Client: The target is the human cation-independent mannose-6-phosphate receptor: MKSNEHDDCQVTNPSTGHLFDLSSLSGRAGFTAAYSEKGLVYMSICGENENCPPGVGACFGQTRISVGKANKRLRYVDQVLQLVYKDGSPCPSKSGLSYKSVISFVCRPEAGPTNRPMLISLDKQTCTLFFSWHTPLACEQATKEHHHHHH

The starting binder is: EVVYTRKQAEEFLEFAEQELEEFERRAKEKKASKEEKKDIKEFAKAVSEFRKYLKKNKKLDNKEVEKHLAELLFYILELL

Predicted structure:
Amino acid sequence: MKSNEHDDCQVTNPSTGHLFDLSSLSGRAGFTAAYSEKGLVYMSICGENENCPPGVGACFGQTRISVGKANKRLRYVDQVLQLVYKDGSPCPSKSGLSYKSVISFVCRPEAGPTNRPMLISLDKQTCTLFFSWHTPLACEQATKEHHHHHH
Amino acid sequence: EVVYTRKQAEEFLEFAEQELEEFERRAKEKKASKEEKKDIKEFAKAVSEFRKYLKKNKKLDNKEVEKHLAELLFYILELL
Repeated sequence: MKSNEHDDCQVTNPSTGHLFDLSSLSGRAGFTAAYSEKGLVYMSICGENENCPPGVGACFGQTRISVGKANKRLRYVDQVLQLVYKDGSPCPSKSGLSYKSVISFVCRPEAGPTNRPMLISLDKQTCTLFFSWHTPLACEQATKEHHHHHH
Repeated sequence: EVVYTRKQAEEFLEFAEQELEEFERRAKEKKASKEEKKDIKEFAKAVSEFRKYLKKNKKLDNKEVEKHLAELLFYILELL
């Protein structure tokens, strides 16, 4: 089976056989990613967010403008675990484009202050918001003792 | 889908005005580039147009409000 196209918030690393599963992050309550003192994005992983319009996985908090429709198509490409929400609200910078969000999950064996979505940038050419999330869930070894032993 | 009340639109206008003030302050303190100054001027114009829209229209057109909000958000994110 092709692991990069699972529709259940899971994906397998084809080189190692490891199954990544982000289902524990799912839920309509979701998370927030602040981008200024008062601005934030509401975001749910692998599902819609309760603060956003129906079907929307991420939206601007004050306006609820969609930055992508939810899905469960977790991908693993070039050692990066990604979730892409497409077909958001129309983007003002380029006719015919809609907002989309790319959420990258990067291995961090021990949880820390970046174990949450962080807005990294807006690419105005593609109207894409890039988020980063450093989490133990993106690691191929679930225990930190094991990770610290020469693998 | 999203229906904006006048209160929500006005709250976002206030947010956008606060962000504009911050961008203008930063540009003065750090000698912003010609391109950044142009973007701030365009943002200021967009803020002014939304304020005028809200002042002149008793009944808000939801699509028109969404258009203004999306434009303001784009500038805010671009200028971060």

Consultant: All structures and binding changes here are computed predictions, not measurements.

Client: I'm thinking about p.Glu49Asp for the binder. Worth it?

Consultant: Not for binding; no change is expected. Position 49 lies in the binder's second helix, where neither acid keeps a lasting contact with the target. The baseline, meaning the best design so far, remains the starting sequence.

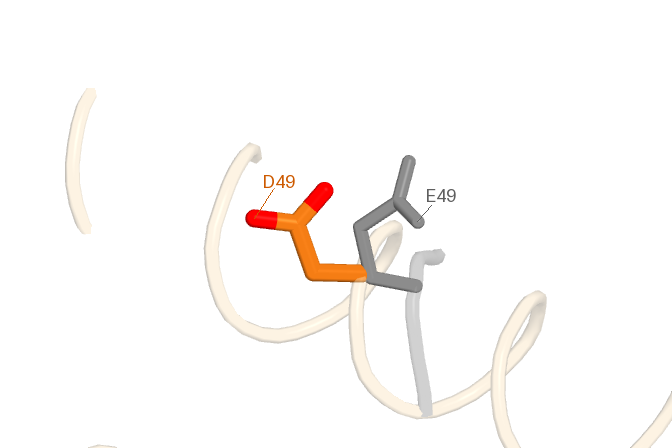
Close-up of p.Glu49Asp, with the old side chain gray and the new orange; target residues, blue in these views, are too distant to appear. In every panel, a dashed line is a polar contact in that particular model; only those that persist from model to model count as bonds in the text.

Client: Is the interaction likely to be reinforced by p.Leu77Trp?

Consultant: No, likely undermined. Leu77, in the binder's third helix, rests against the target's hydrophobic Tyr35, Phe60 and Leu122. With tryptophan, the binder cannot be placed reliably, perhaps because the ring is too bulky. Leucine stays.

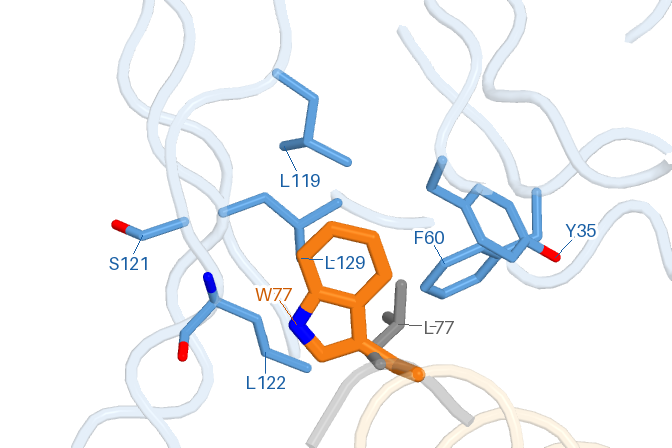
p.Leu77Trp beside target Tyr35, Phe60 and Leu122.

Client: How does p.Ala70His alter the interaction?

Consultant: It leaves predicted binding essentially unaltered. The binder's third-helix Ala70 only grazes the target. Histidine reaches target Ile65, Pro92 and Tyr99, hydrogen-bonding to the tyrosine, yet these contacts bring no clear benefit. Alanine stays.

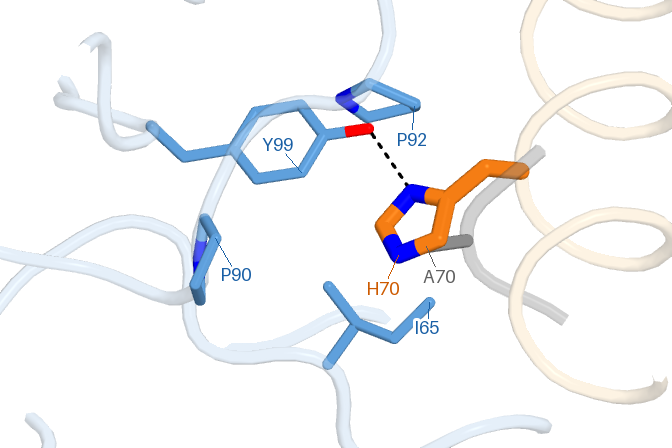
p.Ala70His beside target Ile65, Pro90, Pro92 and Tyr99.

Client: Would p.Phe74Glu be worth making?

Consultant: Probably, yes. A large gain in binding is predicted. Phe74, in the binder's third helix, lies against target Cys91, Pro92, Ser93, Leu122 and Lys124. Glutamate still touches Pro92 and Leu122, adds Tyr99, and hydrogen-bonds to Ser93 and Tyr99. Those hydroxyls apparently suit a carboxylate better than a nonpolar ring. Nearby, binder Ala70 settles against target Pro92 and Tyr99. This variant becomes the baseline.

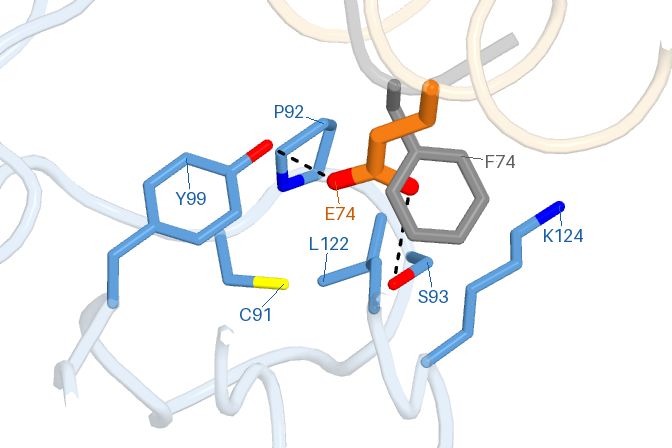
p.Phe74Glu among target Pro92, Ser93, Tyr99 and Leu122.

Client: Is p.Glu74Trp likely to reinforce the interaction?

Consultant: No, it is likely to undermine it severely. No dependable bound arrangement emerges. Replacing the carboxylate that bonds to target Ser93 and Tyr99 with a large ring plausibly costs both polar pairing and fit. Glutamate stays.

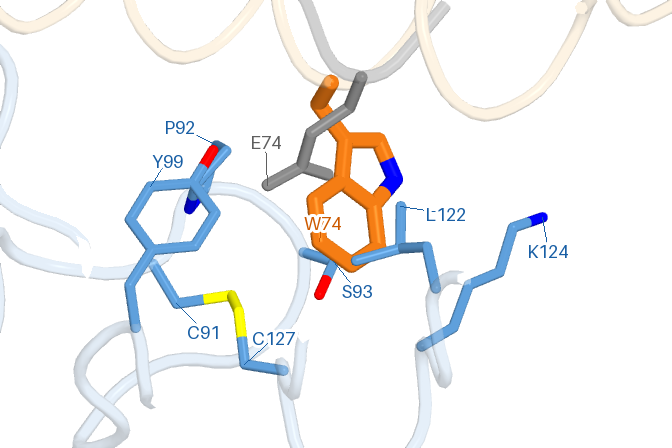
p.Glu74Trp near target Ser93, Tyr99, Leu122 and Lys124.

Client: State how p.Glu78Asp alters the interaction.

Consultant: The predicted interaction is diminished. Glu78, late in the binder's third helix, forms a salt bridge with target Lys124. Aspartate still touches the lysine but loses the bridge, presumably through its shorter reach. The baseline keeps glutamate.

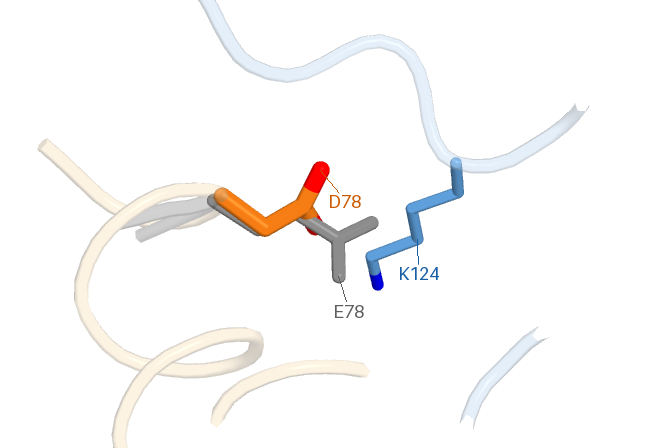
p.Glu78Asp beside target Lys124.

Client: What about p.Leu77Met? Worth it?

Consultant: Probably not; binding is predicted to fall sharply. Methionine meets the same target residues as the baseline leucine: Tyr35, Phe60, Leu119 and Leu122. The contacts therefore don't explain the drop, though a flexible, unbranched chain may fit less snugly. Leucine stays.

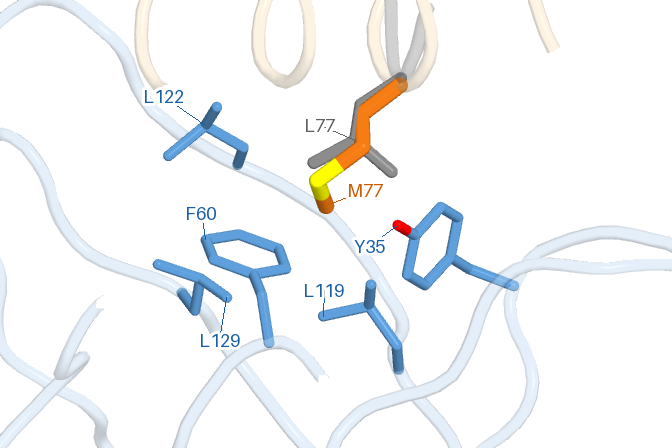
p.Leu77Met among target Tyr35, Phe60, Leu119 and Leu122.

Client: Is the interaction likely to be strengthened by p.Phe15Trp?

Consultant: No, likely left as is. Phe15, in the binder's first helix, leans against target Lys38 and Gln62. Tryptophan does too, and also reaches Gly39. This site seems to have room for a larger ring without rewarding it, so phenylalanine stays.

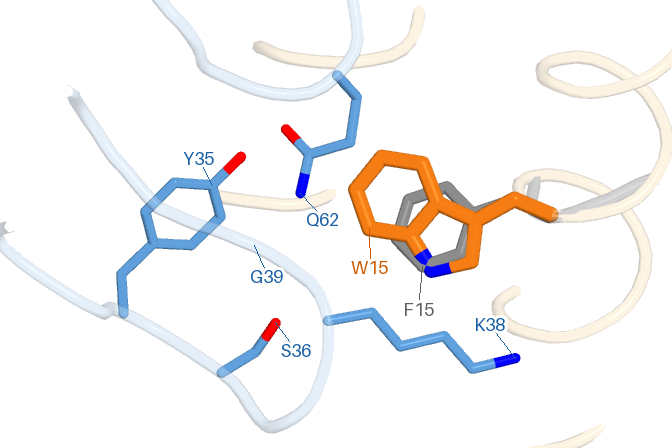
p.Phe15Trp beside target Lys38, Gly39 and Gln62.

Client: What does p.Tyr4Glu do to the interaction?

Consultant: It greatly diminishes predicted binding. Tyr4, in the binder's opening loop, lies against target Thr63 and hydrogen-bonds to its backbone. With glutamate, the binder's placement becomes uncertain, suggesting that the tyrosine serves as an anchor. It stays.

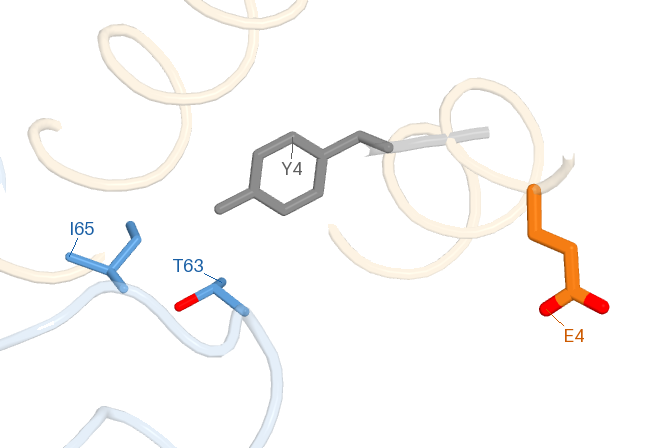
p.Tyr4Glu, overlaid on the baseline's pose, near target Thr63 and Ile65.

Client: I'm considering p.Gln8Glu. Worth it?

Consultant: Probably, yes. A gain in binding is predicted. Gln8, in the binder's first helix, has no persistent partner on the target, whereas glutamate forms a salt bridge with target Arg64. Adding charge at nearly the same size seems to outweigh the contact lost between binder Val2 and target Pro53. This variant is the new baseline.

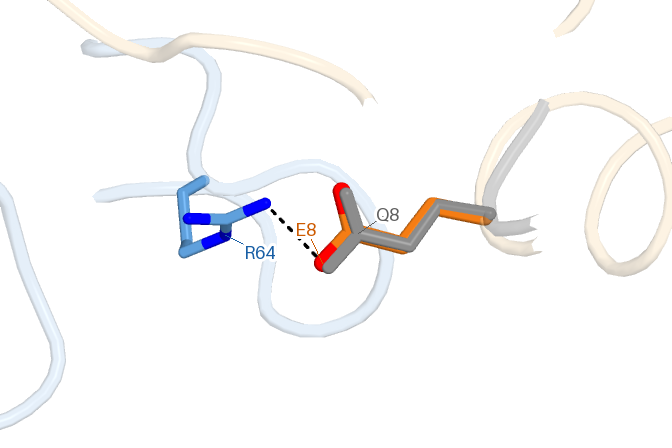
p.Gln8Glu beside target Arg64.

Client: Is p.Leu77Ile likely to reinforce the interaction?

Consultant: No, it is likely to leave it about the same. Isoleucine retains leucine's contacts with target Tyr35, Phe60, Leu119 and Leu122. Given the methionine and tryptophan results, this patch appears to prefer a compact, branched hydrophobic side chain. The baseline keeps leucine.

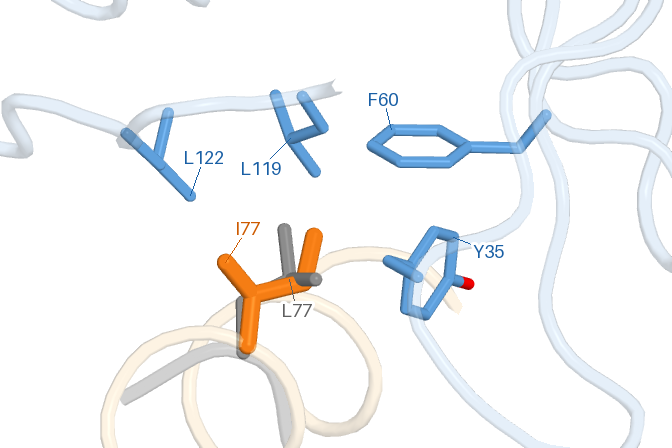
p.Leu77Ile among target Tyr35, Phe60, Leu119 and Leu122.

Client: State how p.Glu66Tyr alters the interaction.

Consultant: The predicted interaction is enhanced. Glu66, in the binder's third helix, touches only target Ile65. Tyrosine keeps that contact, extends to Ser89 and Pro90, and hydrogen-bonds to the Pro90 backbone. Its ring probably suits the nonpolar isoleucine and proline better than an acid does. Elsewhere, binder Glu19 gains a hydrogen bond to target Ser36, and binder Ile76 meets target Tyr35, while binder Ala70 and Glu74 lose touch with target Tyr99 and Pro92, respectively. This becomes the baseline.

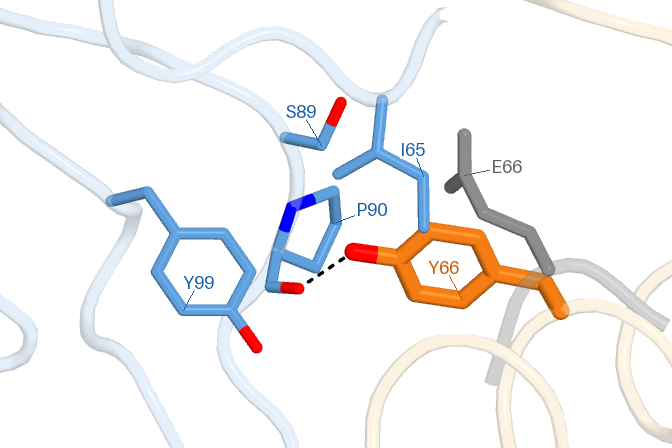
p.Glu66Tyr beside target Ile65, Ser89 and Pro90.

Client: Is p.Leu77Asp worth making?

Consultant: Probably not; binding is predicted to fall steeply, and the model finds no convincing way to seat the binder. Aspartate would put a charge where leucine meets target Tyr35, Phe60, Leu119 and Leu122, and burying it there is presumably costly. Leucine stays.

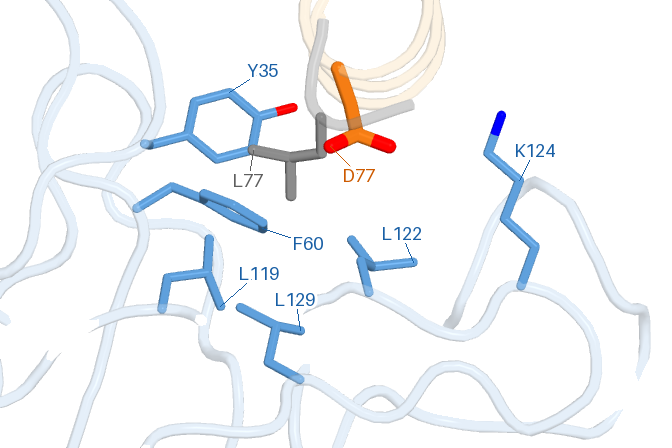
p.Leu77Asp near target Tyr35, Phe60, Leu119 and Leu122.

Client: On the current baseline, is p.Tyr4Glu likely to reinforce the interaction?

Consultant: No, again it is likely to undermine it badly. Glutamate loses both the tyrosine's packing and its backbone hydrogen bond at target Thr63, and finds no stable replacement. The substitutions adopted since evidently cannot compensate, so tyrosine stays.

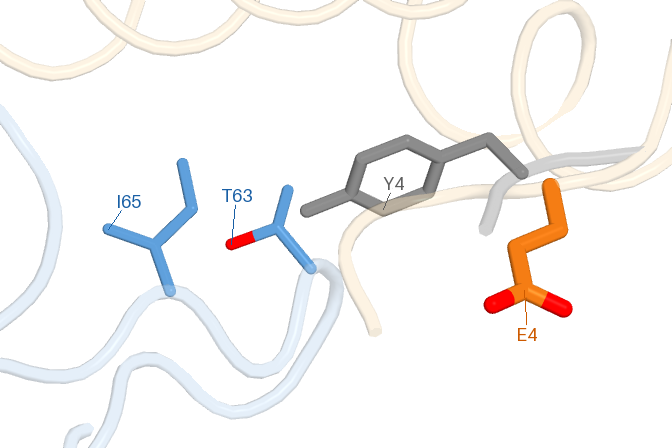
p.Tyr4Glu near target Thr63 and Ile65.

Client: How does p.Tyr4Thr alter the interaction?

Consultant: Predicted binding is diminished, though less than with glutamate. Threonine has a hydroxyl too, but it holds no contact with target Thr63 or any other target residue. Tyrosine's reach and ring both seem to matter, and it stays.

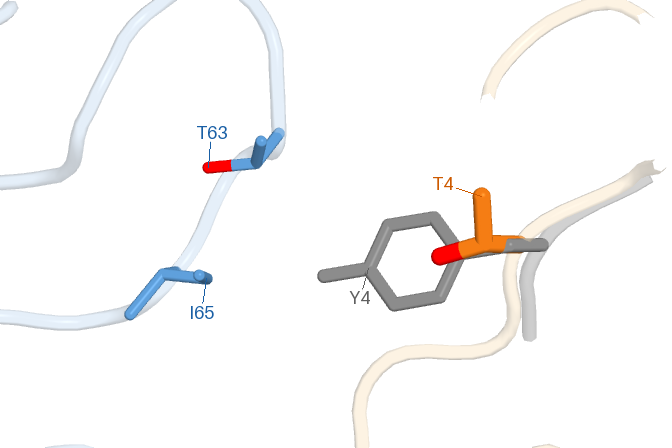
p.Tyr4Thr near target Thr63 and Ile65.

Client: I'm thinking about p.Ala70Lys. Worth it?

Consultant: Probably not; a large fall in binding is predicted. The binder's Ala70 sits against target Pro92. Lysine instead touches target Ile65 and hydrogen-bonds to the Pro90 backbone, while binder Tyr66 loses its hold on Ser89 and Pro90. The lysine may be displacing a better partner. Size alone is a doubtful explanation, since histidine is tolerated, albeit in a binder without Tyr66. Alanine stays.

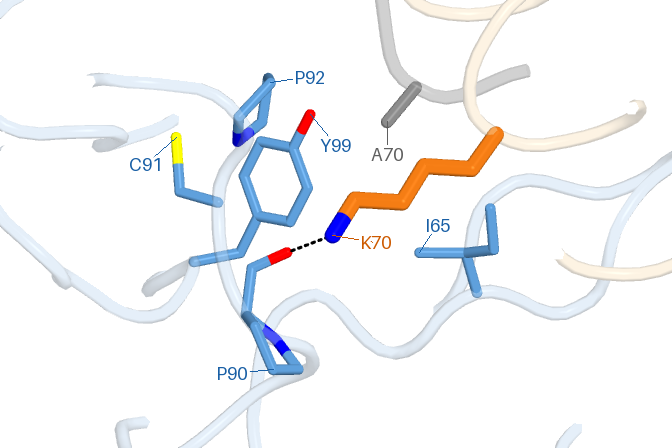
p.Ala70Lys beside target Ile65, Pro90 and Pro92.

Client: Is the interaction likely to be reinforced by p.Glu74Ala?

Consultant: No, likely undermined. Alanine touches only target Pro92, giving up the hydrogen bonds to Ser93 and Tyr99 and the contact with Leu122. Binder Tyr66 also slips away from target Ser89 and Pro90. This suggests glutamate contributes through its own interactions, beyond simply removing a bulky ring. It stays.

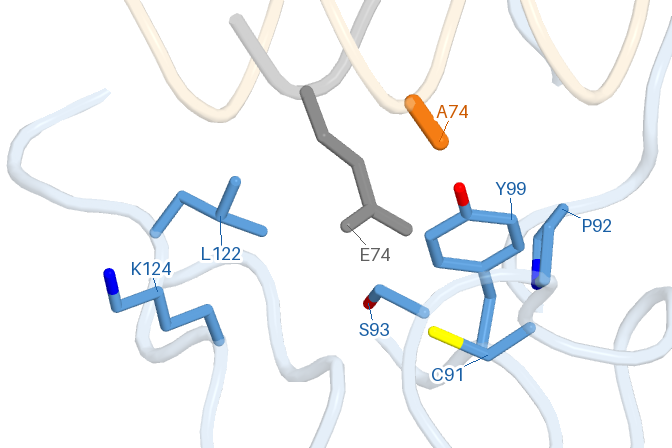
p.Glu74Ala near target Pro92, Ser93, Tyr99 and Leu122.

Client: Which design is best overall?

Consultant: The one carrying p.Gln8Glu + p.Glu66Tyr + p.Phe74Glu. Its interface is modelled with confidence, and it is predicted to bind far better than the starting binder.

Its sequence is: EVVYTRKEAEEFLEFAEQELEEFERRAKEKKASKEEKKDIKEFAKAVSEFRKYLKKNKKLDNKEVYKHLAELLEYILELL

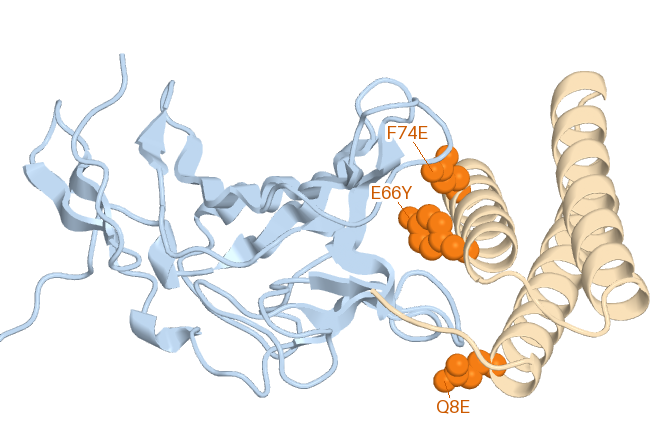
The final complex, with the target pale blue, the binder pale orange and the side chains that differ from the start as orange spheres.

Client: What does this target want from a binder?

Consultant: The predictions favor a hydrophobic core contact with well-placed polar partners around it. On the binder's third helix, they favor leucine or isoleucine at 77, facing target Tyr35, Phe60, Leu119 and Leu122. Position 74 does best with glutamate, bonding to target Ser93 and Tyr99, and position 66 with tyrosine, reaching target Pro90. Alanine suffices at 70. Glutamate is preferred over aspartate at 78, although in the final model it touches target Lys124 without a salt bridge.

Toward the binder's N-terminus, the predictions favor tyrosine at 4 against target Thr63 and glutamate at 8 opposite target Arg64, while either phenylalanine or tryptophan serves at 15.

They argue against tryptophan, methionine or aspartate at 77, large rings or alanine at 74, glutamate or threonine at 4, and lysine at 70 alongside Tyr66. Extra contacts alone do not ensure a predicted gain; the substitutions that help appear to match both the reach and the chemistry of their target partners.